# A nanobody against the small subunit of exodeoxyribonuclease 7

The starting design is a 122-residue nanobody (VHH) whose three binding loops lie across a largely helical surface of its target, the exodeoxyribonuclease 7 small subunit.

Target sequence: MSEEQPTFEENLATLETIVAQLEQGDIPLEQALTQFQKGVALSKELQTTLQDAEKTLTTMMNDSDQEVAFETPQGGTGDAD

Starting design: QLQLVESGGGLVQAGGSLRLSCTASGFILFLGWFRQGPGKEREFVASIAAAVPTTYYADSVKGRFTISRDNAKNTLYLQMNSLKSEDTAVYYCATATDVGYSPRTVEAYDYWGKGTRVTVSS

Co-folded model of the target and the binder:
Amino acid sequence: MSEEQPTFEENLATLETIVAQLEQGDIPLEQALTQFQKGVALSKELQTTLQDAEKTLTTMMNDSDQEVAFETPQGGTGDAD
Amino acid sequence: QLQLVESGGGLVQAGGSLRLSCTASGFILFLGWFRQGPGKEREFVASIAAAVPTTYYADSVKGRFTISRDNAKNTLYLQMNSLKSEDTAVYYCATATDVGYSPRTVEAYDYWGKGTRVTVSS
């Protein structure tokens, strides 16, 4: 299996590296802006991953509670609007 | 003008040790060592994050090789112990400056040295 896509942990290490180097303040302004933009983009990607995990856990908890108490609703939810 | 220069290669008997070094400067996310044996593609050996203590190793070198860096000297090191004939290769220093690829893959690395030859005799 290809490992070309970074794992969550690899992306976190990358973001930490960007932040550490920006804090040192030894780079030219144009390069600092470019690295800040990369850090913001990466931070949003990591945040989305965490939000999706939280949504999945919340859905599983809600479905588990509803499954215990009630049958899942059938069919009709796909016809909205 | 980023320039990567490896040193420390040579001929060594199996079971021996070598230390490779590489100078690199500029904005760097990861520093890595790769190698290319006869008739083979360039393969990952080890990498280290530039500003945090995260390291990665290929399974074939875990426990034998140690990657390290000295940021004050802008120097990357690879300590190679318990060398085997299979470690014979040209070893390349590389730096990654962009996001989007795993630091264990060739695709992550933008800048490459010319390589230093390591030959392990049996």
């Amino acid at each position: 299996m290809s490992e070309e896509q970074p794992t969550f942990e690899e992306n976190l290490a990358t973001l930490e590296t960007i932040v550490a180097q920006l804090e040192q303040g030894d780079i030219p302004l144009e390069q600092a802006l470019t690295q800040f933009q990369k850090g913001v983009a990466l931070s949003k990607e990591l945040q989305t991953t965490l939000q999706d995990a939280e949504k999945t856990l919340t859905t599983m908890m809600n479905d588990s509670d509803q499954e215990v108490a009630f049958e899942t609703p059938q069919g009709g939810t796909g016809d909205a609007d | 003008q980023l320039q990567l220069v490896e040193s420390g290669g040579g001929l060594v008997q199996a079971g021996g040790s070598l230390r490779l070094s590489c100078t690199a400067s500029g904005f760097i996310l990861f520093l890595g060592w790769f190698r290319q044996g006869p008739g083979k593609e360039r393969e990952f050996v080890a990498s280290i994050a530039a500003a945090v203590p995260t390291t990665y190793y290929a399974d074939s070198v875990k426990g034998r090789f140690t990657i390290s860096r000295d940021n004050a000297k802008n120097t990357l090191y690879l300590q190679m112990n318990s060398l085997k004939s299979e470690d014979t290769a040209v070893y390349y220093c590389a730096t990654a400056t962009d996001v989007g690829y795993s630091p264990r893959t060739v695709e992550a690395y933008d800048y490459w040295g010319k390589g230093t030859r390591v030959t392990v005799s049996s």

Residues are numbered sequentially along each chain, without an antibody numbering scheme. All structures and binding effects here are computed, not measured.

In the binder's first loop, F27, L29 and F30 cover a patch that includes target T14, I18, Q21 and Q35. The second loop and its flanks, from A49 to Y56, follow the target helix between E10 and Q21. The third loop meets charged groups: binder D98 pairs with target K38, and binder R104 with target E10.

Each round makes one or two changes to the baseline, the best design so far. Changes always refer to binder residues.

## Along the target's helices

Round 1 combines A49S and V99T, and computed binding goes up. Alanine 49 only grazes target T17, whereas serine offers it a hydrogen bond. In the third loop, valine 99 lies loosely against target T14, I18 and L42, while the similarly shaped threonine settles onto T14. Small hydroxyl-bearing side chains plausibly suit these target threonines, though the gain cannot be assigned to either change alone. Both enter the baseline.

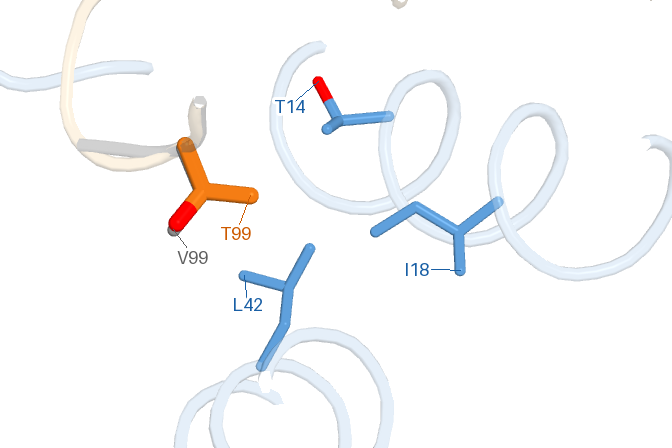
V99T is shown near target T14, I18 and L42, with the old side chain gray, the new one orange and target residues blue. Dashes in these pictures mark polar contacts in a single prediction; the text follows the consensus of the predictions, so the two can differ.

Round 2, with T54L and D98S, gives a poorer predicted binder, so neither change is kept. Leucine 54 rests on target A13 much as threonine does. Serine 98, short and uncharged, gives up the aspartate's salt bridge to target K38 and hardly reaches that lysine. The missing charge pair is the likelier cause.

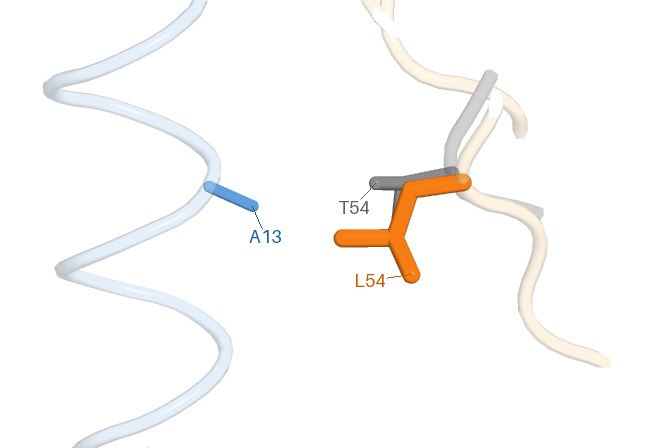
T54L is shown beside target A13.

In round 3, V52Y is predicted to be harmful. Valine 52, in the second loop, lies against target E16, but the tyrosine cannot be placed reliably. Its ring may be too large for the site, although there are no new contacts to confirm this. Valine stays.

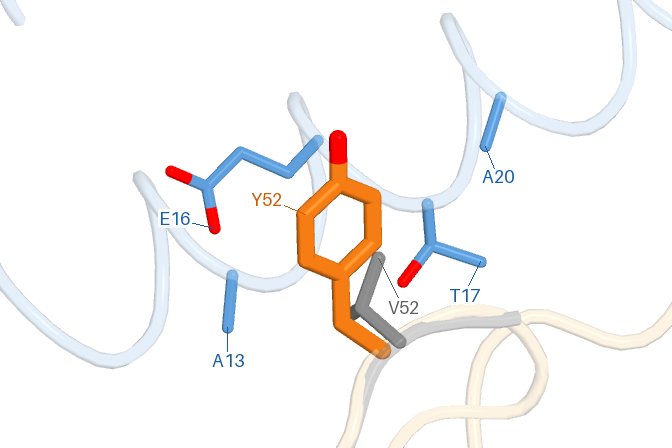
V52Y is shown with target A13, E16, T17 and A20.

Round 4 tests A50V, and computed binding goes down sharply. Alanine 50 only brushes target T17 and Q21, and the modelled position of valine is uncertain. One possibility is that a side chain branching right beside the backbone disturbs the second loop, since light contact need not mean spare room. The baseline keeps alanine.

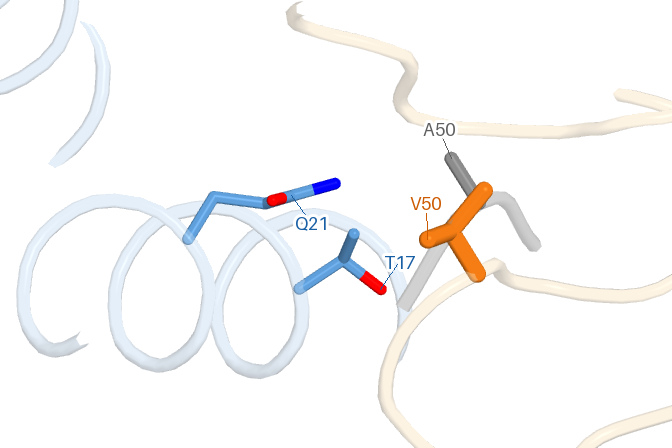
A50V is shown with target T17 and Q21.

## The target's N-terminal stretch and the adjoining helix

Round 5 pairs Y101G with E107A in the third loop, and the predicted effect is negative. Position 101 skims target E4 and P6 before and after, and alanine 107 lies against target E4 as glutamate does. These contacts do not explain the loss. Glycine may loosen the loop enough to outweigh any relief from removing an acid near another acid. Both changes are dropped.

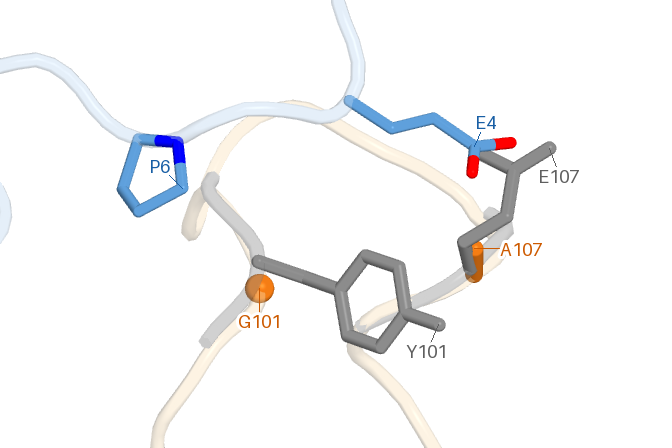
E107A and Y101G are shown near target E4 and P6.

Round 6 introduces F30W in the first loop and yields a better predicted binder. Phenylalanine simply leans on target T14. Tryptophan reaches target A13 and forms a hydrogen bond with T14. Its indole offers both a broad surface and an NH donor, which appears to suit an alanine lying next to a threonine. This change is made alone, so the credit is its own, and W30 joins the baseline.

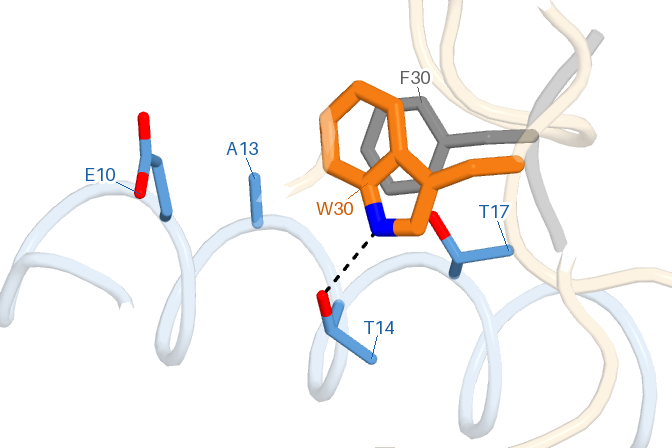
F30W is shown with target E10, A13, T14 and T17.

With W30K and T105Y in round 7, computed binding goes down steeply. Lysine 30 still touches target T14 but has neither the hydrogen bond nor the contact with A13, and binder S49 loses its bond to target T17. Tyrosine 105 lies against target E3 and E4, which threonine scarcely reaches, and bonds to the E3 backbone. The damage around position 30 probably outweighs these additions, and the baseline stands.

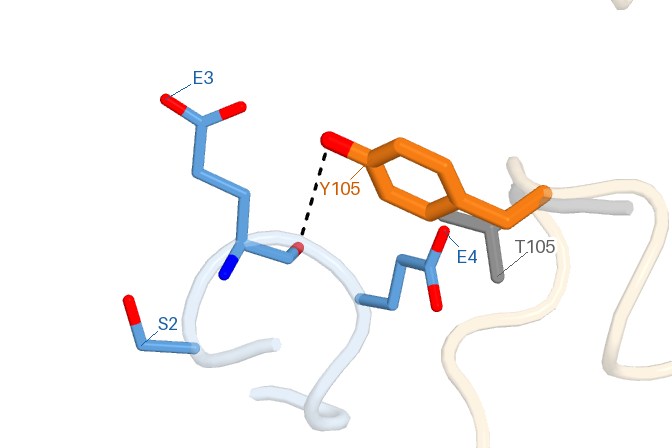
T105Y is shown beside target S2, E3 and E4.

Round 8 brings P103H and R104Y, a pair predicted to be very harmful. In the baseline, proline 103 sits against target E10 and arginine 104 forms a salt bridge with it. Neither replacement has a dependable modelled position. Tyrosine cannot supply the positive charge, and histidine lacks proline's restraint on the backbone, so either could be responsible. Neither is retained.

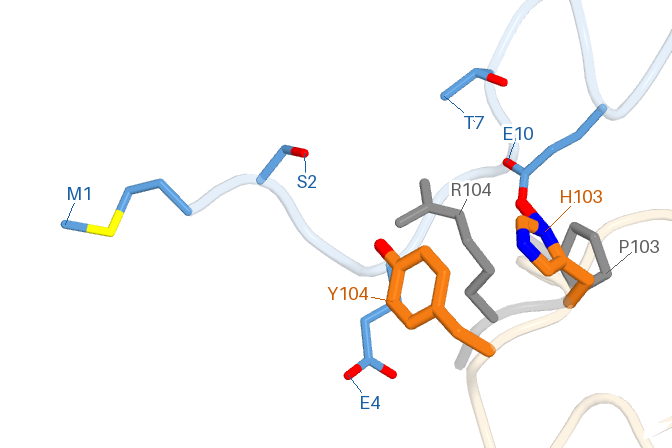
R104Y and P103H are shown with target M1, S2, E4, T7 and E10.

## Around target T17 and Q21

In round 9, the predicted effect of S49I is strongly negative. Isoleucine removes the hydroxyl that bonds to target T17, and its own placement is unresolved. A bulky, branched side chain may not fit where the start of the second loop meets the helix. Serine remains.

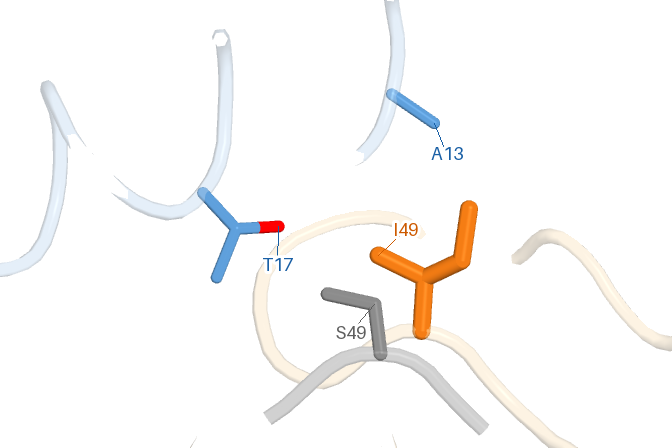
S49I is shown with target A13 and T17.

Round 10 tries S49H, which makes a much poorer predicted binder and is set aside. Histidine trades the hydrogen bond to target T17 for contact with target A13 and T14, while binder W30 loses its hold on A13. This suggests that a large residue at 49 competes with the tryptophan for the same piece of helix.

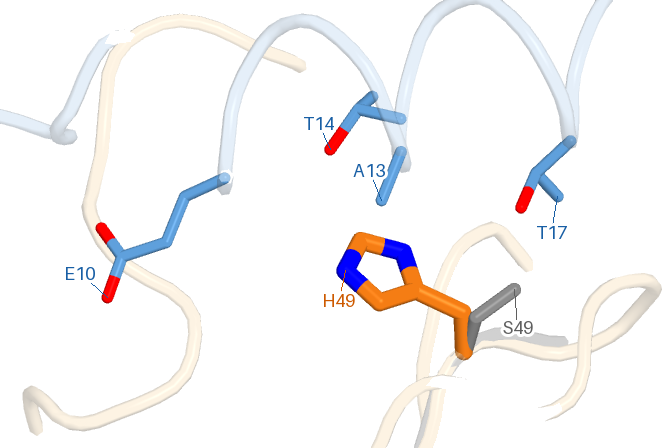
S49H is shown with target E10, A13, T14 and T17.

Round 11 joins L29R to E107Y and leaves computed binding about level. Leucine 29 touches target T14 in this baseline. The longer arginine instead runs along target T17 and I18 and bonds to Q35, but binder A51 loses contact with T17. Tyrosine 107 stays against target E4 without the glutamate's like charge. Gains and losses may cancel, and the baseline is unchanged.

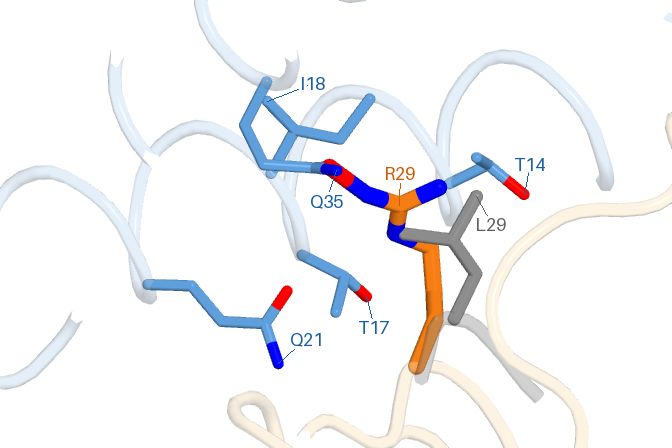
L29R is shown with target T14, T17, I18, Q21 and Q35.

In round 12, A50N and A51E are together predicted to be harmless, with no gain to carry forward. Asparagine 50 makes a backbone hydrogen bond with target T17. Glutamate 51 keeps alanine's contact with T17, extends to target A20 and Q21, and bonds to Q24. Against this, binder S49 loses its bond to T17. Since asparagine is tolerated in this pair, valine's trouble at 50 may be shape or polarity more than size.

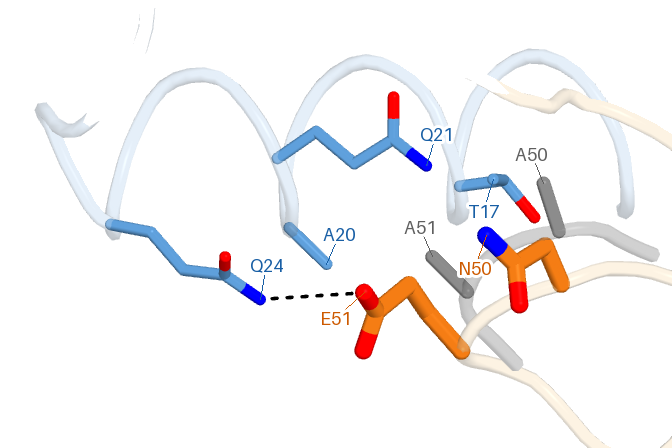
A51E and A50N are shown with target T17, A20, Q21 and Q24.

Round 13 makes F27H and W30R, and computed binding goes down by a wide margin. Phenylalanine 27 spreads over target Q21, I27 and Q35, whereas the smaller, more polar histidine touches and bonds to Q31 alone. Arginine 30 keeps a hydrogen bond to target T14 but leaves A13, and the bond from binder S49 to target T17 disappears. Hydrogen bonds seem a poor substitute for broad ring contact here, although the two changes cannot be separated. Both are discarded.

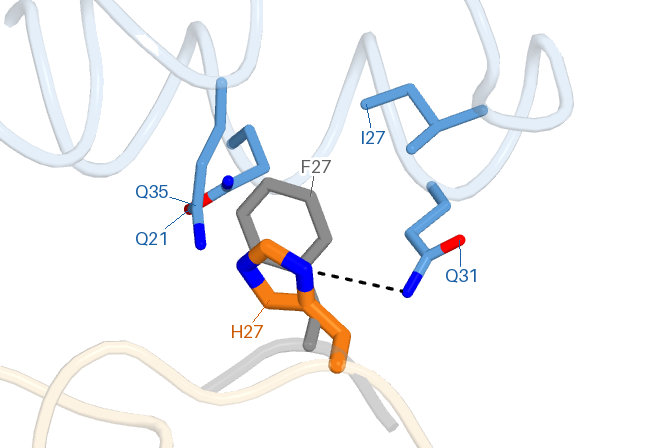
F27H is shown with target Q21, I27, Q31 and Q35.

Round 14 combines S49Q with T54L, and the result is a far poorer predicted binder. Glutamine preserves the hydrogen bond to target T17 and presses on both T17 and A13. Meanwhile binder W30 loses contact with A13, and leucine 54 meets that alanine more faintly than threonine does. As with histidine at 49, crowding is a reasonable inference, and keeping the bond does not rescue the design. The baseline holds.

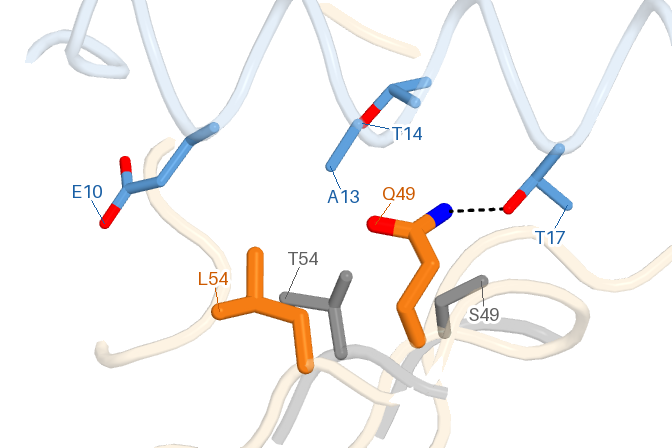
S49Q and T54L are shown with target E10, A13, T14 and T17.

## The acidic patch at target E4, E9 and E10

Round 15 pairs S49A with E107H, and the combination is predicted to be helpful. Glutamate 107 holds a negative charge close to target E4; histidine keeps the contact and replaces that repulsion with a hydrogen bond. Alanine 49, the starting residue, gives up the bond to target T17. The contacts point to histidine as the source of the gain, though it is not tested alone, and suggest that smallness matters more at 49 than a hydroxyl. Both changes pass into the baseline.

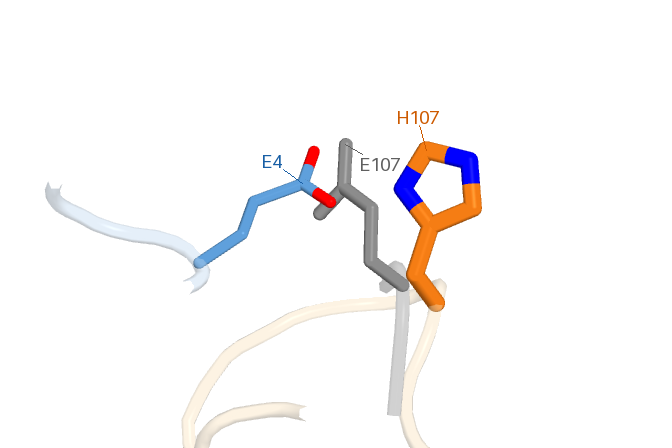
E107H is shown beside target E4.

Round 16 applies T99V and Y101S, and computed binding goes down. Threonine 99 now only brushes target T14, I18 and L42, while valine rests on target K38. Serine 101 loses most of the tyrosine's contact with target E4. Elsewhere, binder L29 parts from target I18, and binder T97 loses its backbone hydrogen bond with K38. The pair may shift how the loops are seated, and it is not adopted.

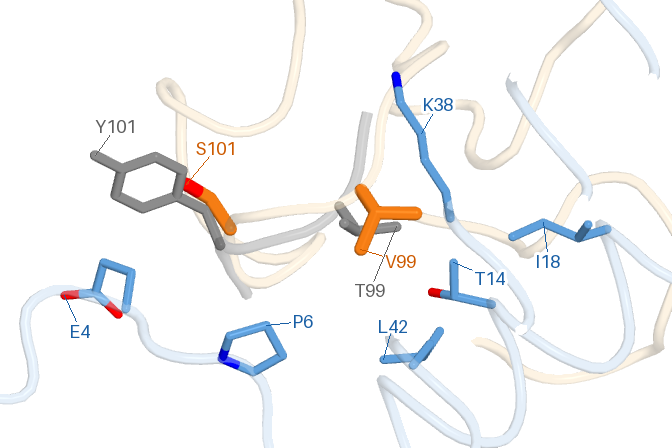
T99V and Y101S are shown with target E4, P6, T14, I18, K38 and L42.

In round 17, the predicted effect of Y56K is roughly neutral. Lysine keeps the tyrosine's contact with target E10 and adds a salt bridge to target E9, while binder W30 gains contact with E10. Salt bridges on a surface often yield little because both partners must shed water, which may apply here. Tyrosine stays in the baseline.

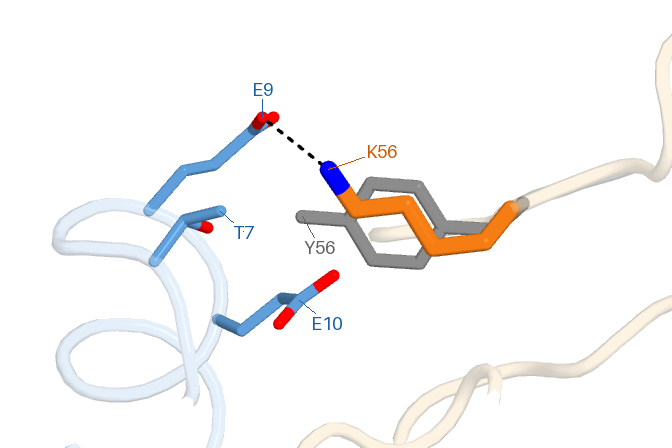
Y56K is shown with target T7, E9 and E10.

## The interface as a whole

The highest-ranked variant is the baseline from round 15, which differs from the start by F30W, V99T and E107H. It is a far better predicted binder than the starting design, and its interface is modelled with moderate confidence.

Final design: QLQLVESGGGLVQAGGSLRLSCTASGFILWLGWFRQGPGKEREFVASIAAAVPTTYYADSVKGRFTISRDNAKNTLYLQMNSLKSEDTAVYYCATATDTGYSPRTVHAYDYWGKGTRVTVSS

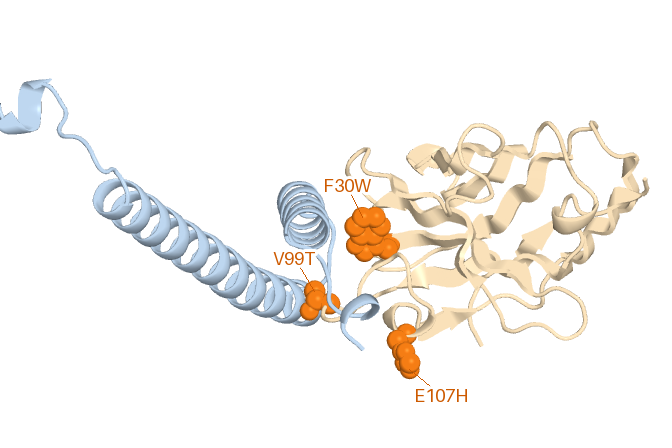
The final complex is shown with the target pale blue, the binder pale orange and the side chains that differ from the start as orange spheres.

Against the target's helices, the predictions favor large rings in the binder's first loop and compact residues in its second. The clearest case is tryptophan at binder 30, covering target A13 and bonding to T14. Phenylalanine at binder 27 also appears suitable, on evidence from a paired change. Binder 49 does best as alanine or serine, while alanine serves at 50 and valine at 52.

In the third loop, the predictions favor matching the target's charged and polar groups: binder D98 opposite target K38, binder P103 and R104 at target E10, binder Y101 and H107 at target E4, and threonine at binder 99. All these preferences come from paired changes and are individually less certain. Binder positions 29, 51 and 56 appear to accept the long charged residues tried, without predicted benefit.

The predictions argue against bulky side chains at binder 49, valine at 50, tyrosine at 52, and lysine or arginine at 30. They also disfavor giving up the salt bridges to target E10 and K38 or leaving an acid beside target E4.